Mutations in a nanobody directed at a Flavobacteriales Rieske domain

A phenylalanine on a loop between a glutamate-bearing helix and a largely hydrophobic strand is the most distinctive residue of this site. The target is a Rieske 2Fe-2S domain-containing protein from Flavobacteriales, possibly one domain of it, and the binder is a 124-residue nanobody. All structures and binding effects described here are predicted, not measured.

Target sequence: MKHEDLDWIAFSPETQAELARHSEEGFMIIVQQKRVGDIVLTYHNDRWHAMKNRCPHQGFSFVGGRITPAGEIECPIHKYRFNLNDGKEKSQTCPSVPIYPIREEEGRYEIGIKKSIWSFLRF

Starting nanobody: QVQLVESGGGLVQAGGSLRLSCAASGRTSTIVYMGWFRQAPGKEREFVAAILMSTGNTYYADSVKGRFTISRDNAKNTVYLQMNSLKPEDTAVYYCAATNIYRDPRVQSYYGYWGQGTQVTVSS

Backbone model:
Amino acid sequence: MKHEDLDWIAFSPETQAELARHSEEGFMIIVQQKRVGDIVLTYHNDRWHAMKNRCPHQGFSFVGGRITPAGEIECPIHKYRFNLNDGKEKSQTCPSVPIYPIREEEGRYEIGIKKSIWSFLRF
Amino acid sequence: QVQLVESGGGLVQAGGSLRLSCAASGRTSTIVYMGWFRQAPGKEREFVAAILMSTGNTYYADSVKGRFTISRDNAKNTVYLQMNSLKPEDTAVYYCAATNIYRDPRVQSYYGYWGQGTQVTVSS
Repeated sequence: MKHEDLDWIAFSPETQAELARHSEEGFMIIVQQKRVGDIVLTYHNDRWHAMKNRCPHQGFSFVGGRITPAGEIECPIHKYRFNLNDGKEKSQTCPSVPIYPIREEEGRYEIGIKKSIWSFLRF
Repeated sequence: QVQLVESGGGLVQAGGSLRLSCAASGRTSTIVYMGWFRQAPGKEREFVAAILMSTGNTYYADSVKGRFTISRDNAKNTVYLQMNSLKPEDTAVYYCAATNIYRDPRVQSYYGYWGQGTQVTVSS
């Protein structure tokens, strides 16, 4: 995705502290993002990953699941697995999970969120 | 932002029972664990029990296993601590706490939301 299509939004100071303190394989934290709702943040292979905290199968939280060595988040309820990089489900029987890119800018983590076409139309 | 409101503390004789409640309000959808910590006079605050809100899995300090039961009412966003076979050493202020971090629920520094505390006093 081109970076021009994204708004880059810094996490709260409290979240920044948790991300800096807990860069450990499999660490998972849930945060609220104003534009997209609940997001799970997880650390895998020296990178932070962000995805919507809603399993597409029946809308359950990913909390209680695990991160596989292959880089997937596993839903705790029905064990569907979604790729951390593109959100695609392994057997392709569920819709994909929205994935949000993460970058570090001047010592702060930011989440990339697609610009809304509706914001243009309101003005 | 999450607010926690505790109730149910009081004075009880050794061997007795109490039930604590903690109601959560606000942005409760981000809560991963809810739990109870306690602090006796002159001591550090210590873990008592926690429940994983998504699955209902429970965790207990060794000192309370078999005597205390944590439970959840999903419809009310409320957790309960049933305390049975109380001992004088259970005397403490009990705090409800919540975290949005899916990691060891016994680690108090992971908890970002705290109730006001409720006193439990167990007389001999």

Numbering is sequential along each chain and follows no antibody scheme. In the starting model, binder CDR3 residues 100 to 103 run alongside the target segment from Phe27 to Ile30. CDR1 meets target Ile30, Gln32 and Asp38, and CDR2 reaches target Val63. Each design is made from the running best and compared with it, and all mutations are in the binder.

Design 1. Thr55Met in CDR2 and Ser109Thr in CDR3 together rank better than the start. Binder Thr55 only grazes target Pro76, whereas the longer, nonpolar methionine packs against the proline ring. Position 109 makes no lasting contact with either side chain. Elsewhere, binder Tyr110 gains packing with target Phe27, binder Ser54 loses its hydrogen bond to the target Val63 backbone, and binder Asn100 and Ile101 lose some packing. The methionine contact is a plausible source of the gain, but it is not tested alone. Both mutations are carried forward.

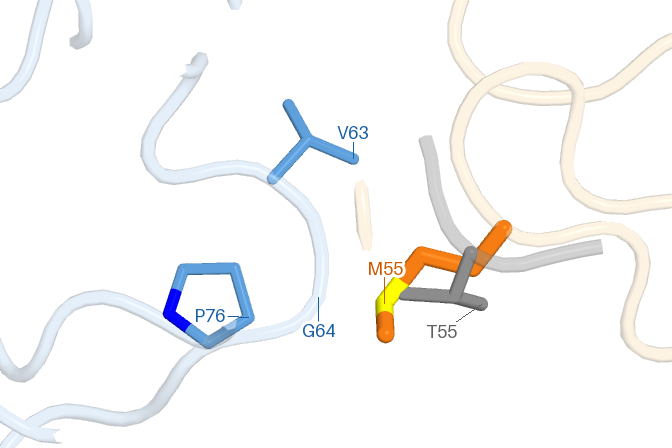
Thr55Met beside target Val63, Gly64 and Pro76, with the old side chain in gray, the new one in orange and target residues in blue. Throughout, dashed lines are the polar contacts of just the one model drawn; the description keeps to bonds found in a majority of the models.

Design 2. With Thr30Val in CDR1 and Tyr102Trp in CDR3, predicted binding is weaker. In the running best, binder Thr30 lies against target Ile30, Val31 and Gln32. Binder Tyr102 forms a backbone-to-backbone hydrogen bond with target Met28 and packs against Met28, Val63 and Gly64. The variant has no reliable pose, so its contacts are unknown. Either the missing threonine hydroxyl or the bulkier indole could be responsible, and neither mutation is kept.

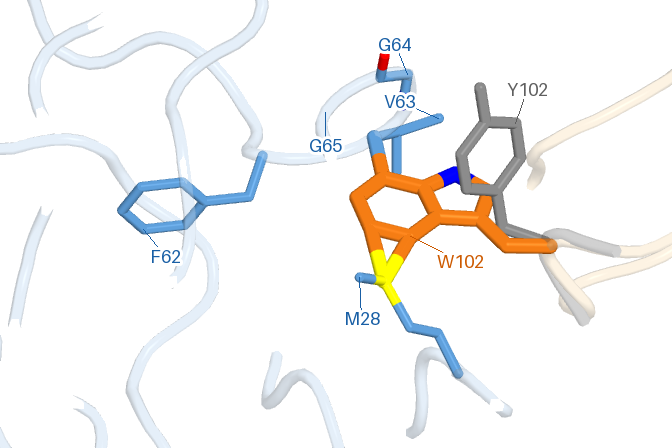
Tyr102Trp among target Met28, Phe62, Val63, Gly64 and Gly65.

Design 3. Met55His with Arg103Asp ranks far worse. Binder Arg103, in CDR3, forms a salt bridge with target Glu24, hydrogen-bonds to the backbone of Glu25 and packs against Glu24 and Phe27. Aspartate would bring a negative charge to this acidic loop, while histidine puts a more polar group where methionine meets target Pro76. Charge repulsion is a likely factor, although the variant cannot be placed with confidence and the two effects are not separated.

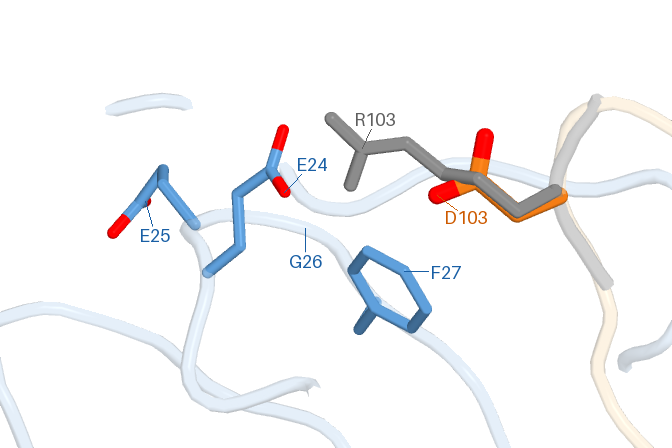
Arg103Asp near target Glu24, Glu25, Gly26 and Phe27, with the variant superimposed on the earlier design's pose.

Design 4. Thr30Gly, on its own, comes out behind in the prediction. Glycine removes the side chain that rests on target Ile30, Val31 and Gln32, and the model no longer settles on a dependable pose. Lost packing and a more flexible CDR1 are both reasonable explanations. The threonine stays.

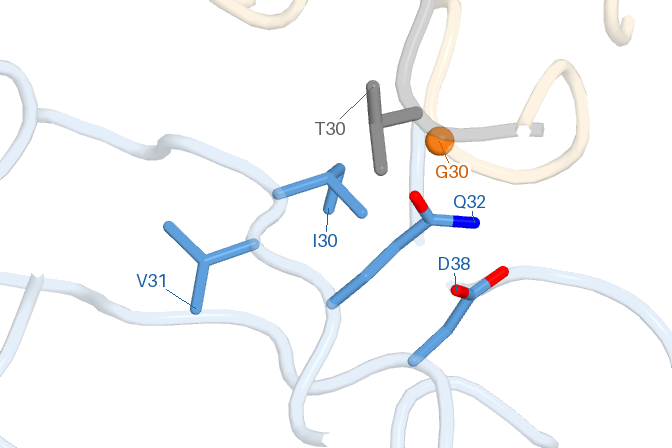
Thr30Gly beside target Ile30, Val31, Gln32 and Asp38.

Design 5. The single CDR1 mutation Val32Tyr makes predicted binding much weaker. Binder Val32 packs against target Ile30 and Val63, a compact hydrophobic contact that suits a small aliphatic side chain. No trustworthy pose emerges for tyrosine. Its ring is probably too large for this space, though no clash can be confirmed.

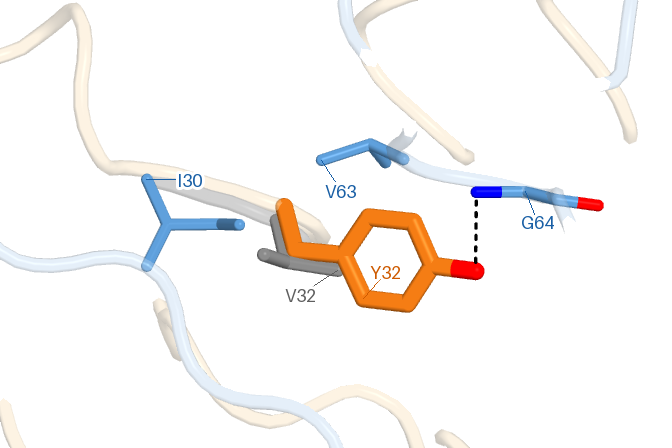
Val32Tyr next to target Ile30, Val63 and Gly64.

Design 6. When Arg103Val is combined with Tyr113His, both in CDR3, the modelled interface deteriorates sharply. Valine has neither the reach nor the charge to reproduce the arginine's salt bridge with target Glu24, and binder Tyr113 has only marginal contact with target Glu14 beforehand. The variant's placement is uncertain. Position 103 has more to lose and is the likelier cause, but a contribution from the histidine cannot be excluded.

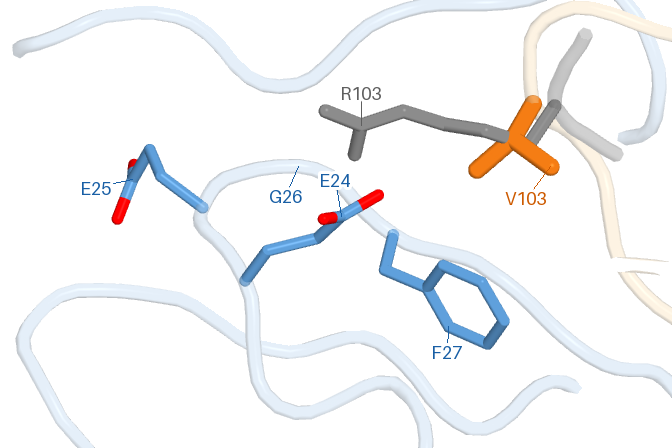
Arg103Val beside target Glu24, Glu25, Gly26 and Phe27.

Design 7. Met53Trp in CDR2, paired with the reversion Thr109Ser, ranks worse. Neither position touches the target consistently, before or after mutation, and binder Ser54 even regains its hydrogen bond to the target Val63 backbone. The contacts do not explain the decline. The running best is still design 1.

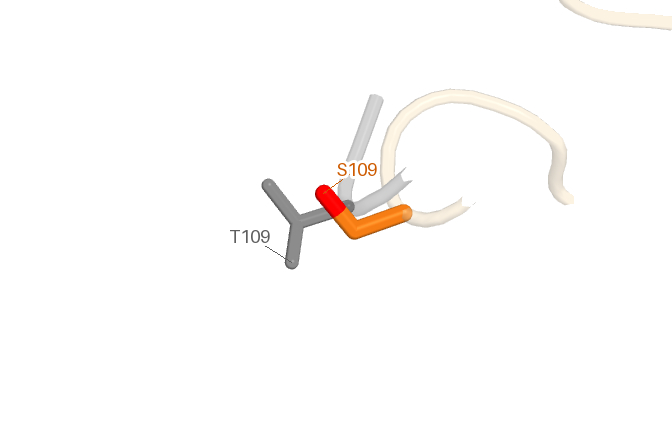
Thr109Ser, with no target residue close enough to be drawn.

Design 8. Ser54Ala in CDR2 and Tyr102Ser fall far behind in the prediction. Binder Ser54 only brushes target Val63 in the running best, whereas the Tyr102 ring covers target Met28, Val63 and Gly64. Serine could in principle keep the backbone hydrogen bond to Met28, but it cannot supply that surface. Loss of the ring is the more plausible cause, although the pair is not separated and yields no credible pose.

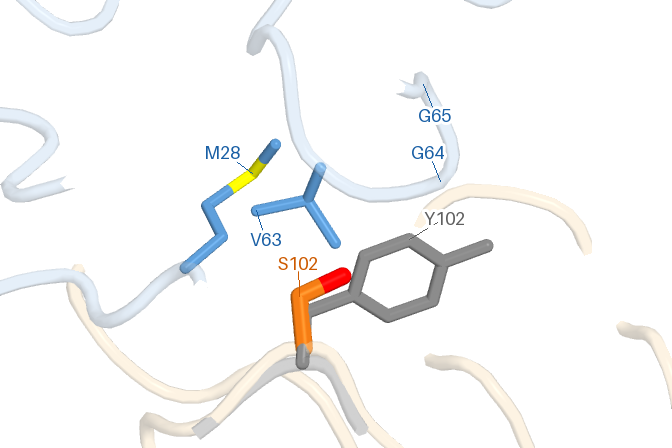
Tyr102Ser near target Met28, Val63, Gly64 and Gly65.

Design 9. Predicted binding weakens with Thr30Val and the CDR3 mutation Asn100Phe. Binder Val30 still packs against target Ile30 and Gln32 but loses Val31. Binder Phe100 keeps the backbone-to-backbone hydrogen bond with target Ile30 and adds packing against Ile29, but it cannot make the bond that the asparagine side chain forms with the Ile30 backbone. Binder Ser54 recovers its bond to target Val63. The gains apparently fail to offset the losses, which suggests that an amide able to bond to the strand suits position 100 better than extra hydrophobic surface.

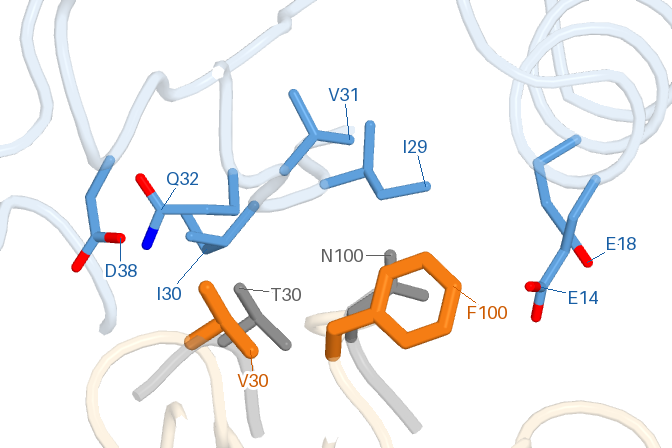
Thr30Val and Asn100Phe with target Glu14, Glu18, Ile29, Ile30, Val31, Gln32 and Asp38.

Design 10. Val32Ile together with Ile101Arg ranks much worse. Binder Ile101, in CDR3, packs against target Phe27 and Ile29, so arginine would bring a charge into a nonpolar patch. Isoleucine adds a carbon where binder Val32 meets target Ile30 and Val63, which may crowd that contact. The binding geometry is unresolved, and either mutation could contribute.

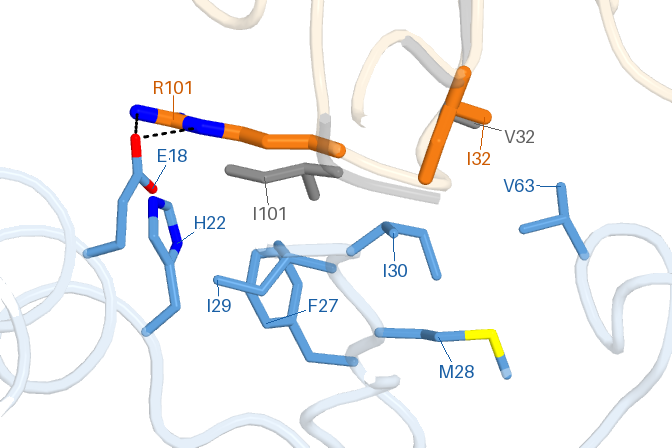
Ile101Arg and Val32Ile with target Glu18, His22, Phe27, Met28, Ile29, Ile30 and Val63.

Design 11. Arg27Tyr, alone in CDR1, makes predicted binding much stronger. Binder Arg27 both hydrogen-bonds to and packs against target Gln32, and tyrosine retains only the packing. The contacts therefore do not account for the gain. A flat, less flexible side chain may sit better against the glutamine or steady the loop, but this is conjecture. The design becomes the running best.

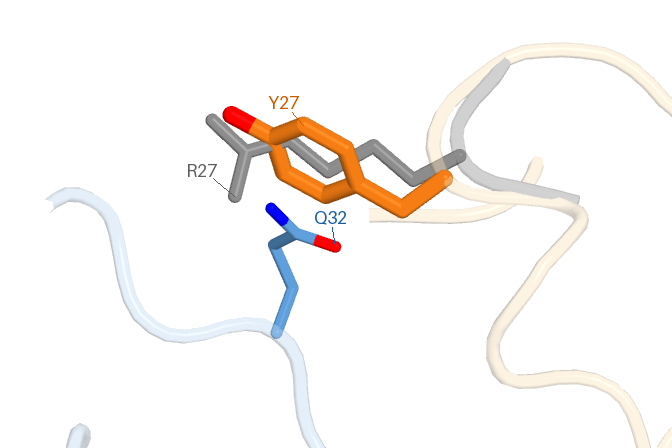
Arg27Tyr beside target Gln32.

Design 12. With Tyr27Trp and Arg103Met, the design comes out far behind in the prediction. Tryptophan enlarges the ring that meets target Gln32. Methionine is long enough that it might still reach target Phe27, but it cannot form the salt bridge with Glu24 or replace the arginine's bond to the Glu25 backbone. No pose is well supported. The result agrees with a need for positive charge at position 103, although the tryptophan may share responsibility.

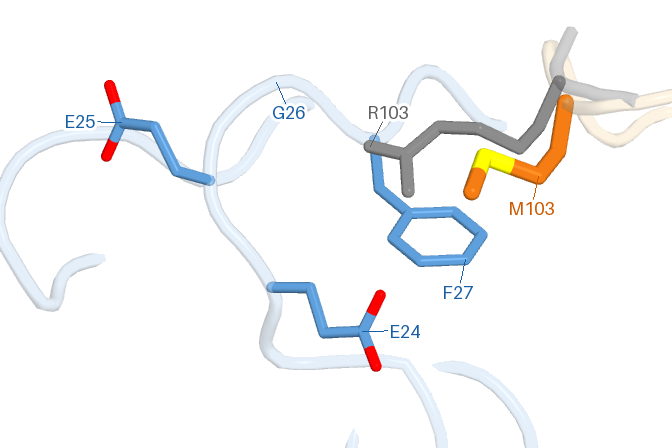
Arg103Met near target Glu24, Glu25, Gly26 and Phe27, with the variant overlaid on the earlier design's pose.

Design 13. Tyr27Ile and Ser29Glu, both in CDR1, greatly weaken predicted binding. Binder Ser29 hydrogen-bonds to target Asp38, and glutamate would replace that donor with a second carboxylate, probably causing repulsion. Isoleucine also removes the ring that packs against target Gln32. The model cannot position this variant reliably, and the two effects remain entangled.

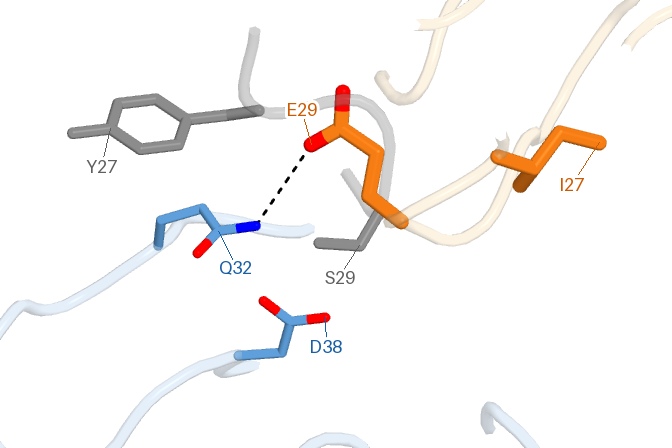
Ser29Glu and Tyr27Ile with target Gln32 and Asp38.

Design 14. The modelled interface deteriorates with Thr30Met and Arg103Lys. Binder Met30 keeps contact with target Ile30 but loses Val31 and Gln32. Binder Lys103 preserves the salt bridge with target Glu24 and the packing against Phe27, but not the hydrogen bond to the Glu25 backbone. The decline is milder than in the designs with aspartate, valine or methionine at 103, which fits a role for positive charge, although each has a different companion mutation. Neither change is kept.

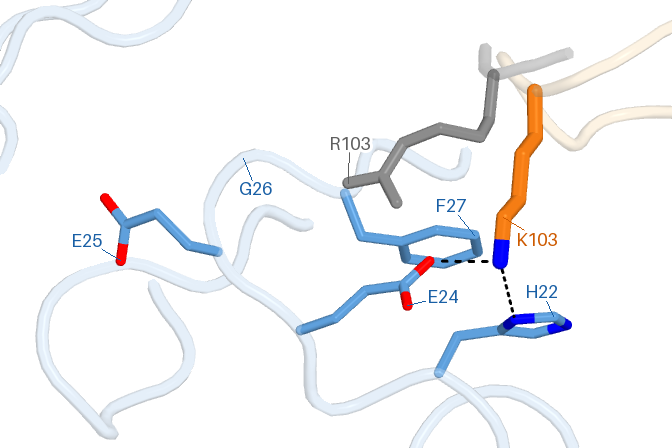
Arg103Lys beside target His22, Glu24, Glu25, Gly26 and Phe27.

Design 15. Gln108Glu and Tyr111Trp, both in CDR3, rank better. Neither position makes a persistent target contact in either design. Elsewhere, binder Arg103 gains packing against target Glu24, while binder Tyr110 loses it with target Phe27. These small shifts offer no clear explanation, though an indirect effect on the shape of CDR3 is possible. Both mutations join the running best.

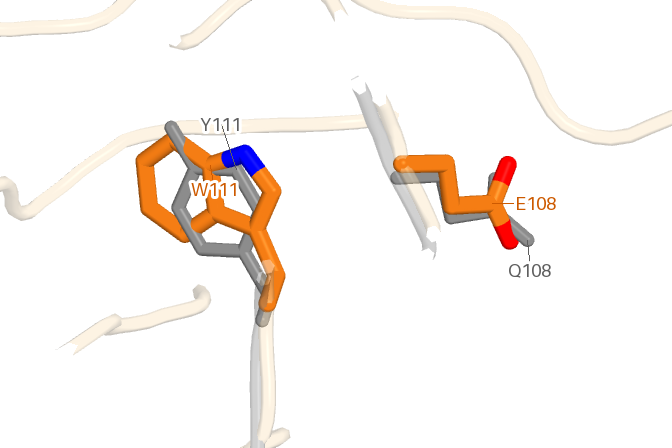
Gln108Glu and Tyr111Trp, with no target residue near enough to be drawn.

Design 16. For Tyr27Leu with Asn100Trp, predicted binding is much weaker. Binder Tyr27 only skims target Gln32 in the running best, and leucine makes no stable contact. Binder Trp100 keeps the backbone-to-backbone bond with target Ile30 and packs against Glu14 and Ile29, but the asparagine's hydrogen bonds to target Glu18 and the Ile30 backbone are gone. Binder Leu52 gains packing with target Val63. As in design 9, added packing appears not to replace the amide's bonds, although loss of the tyrosine may matter as well.

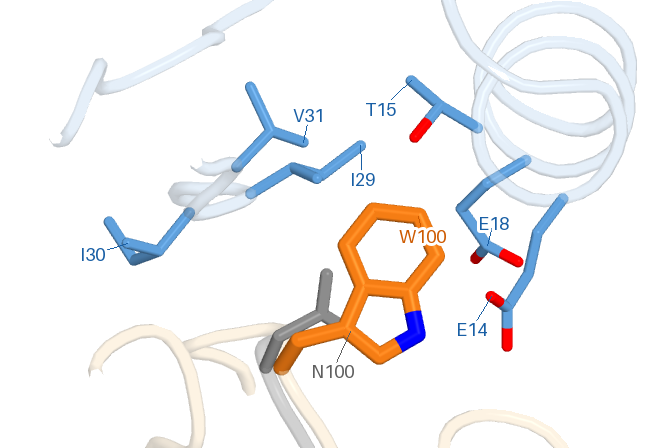
Asn100Trp among target Glu14, Thr15, Glu18, Ile29, Ile30 and Val31.

Design 15 is the best overall. It carries Arg27Tyr, Thr55Met, Gln108Glu, Ser109Thr and Tyr111Trp, ranks far better than the start and has a confidently predicted interface.

Final nanobody: QVQLVESGGGLVQAGGSLRLSCAASGYTSTIVYMGWFRQAPGKEREFVAAILMSMGNTYYADSVKGRFTISRDNAKNTVYLQMNSLKPEDTAVYYCAATNIYRDPRVETYWGYWGQGTQVTVSS

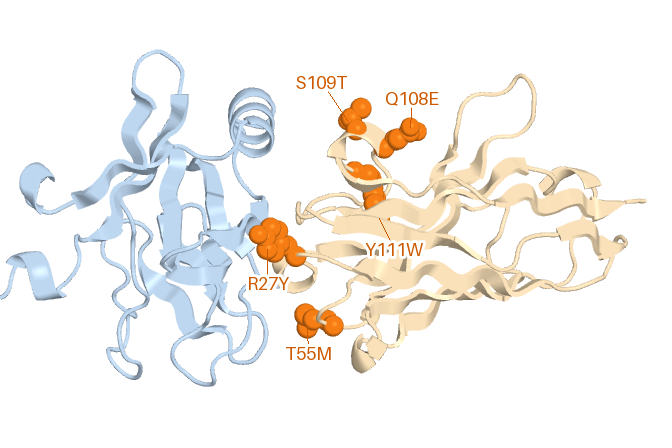
The final complex, with the target in pale blue, the binder in pale orange and the side chains that differ from the start as orange spheres.

The predictions favor a binder whose CDR3 pairs with the target backbone at Met28 and Ile30 and matches the chemistry on either side. Binder position 100 suits an amide that bonds to target Glu18 and the Ile30 backbone, and 101 a hydrophobic side chain against target Phe27 and Ile29. Position 102 suits tyrosine over target Met28, Val63 and Gly64, and 103 a positive charge, preferably arginine, for target Glu24. At the edge, binder Tyr110 meets target His22 and binder Tyr113 meets target Glu14.

In CDR1, the models favor tyrosine at 27, a small hydrogen-bond donor at 29 for target Asp38, threonine at 30 against the strand, and a compact valine at 32 against target Ile30 and Val63. Methionine at 55 in CDR2 reaches target Pro76. The predictions argue against negative charge facing target Glu24 or Asp38, charge at 101, a large ring at 32 or 100, and removal of the side chain at 30 or the ring at 102. Only the preferences at 27, 30 and 32 have support from single mutations; the rest are inferred from paired changes and modelled contacts.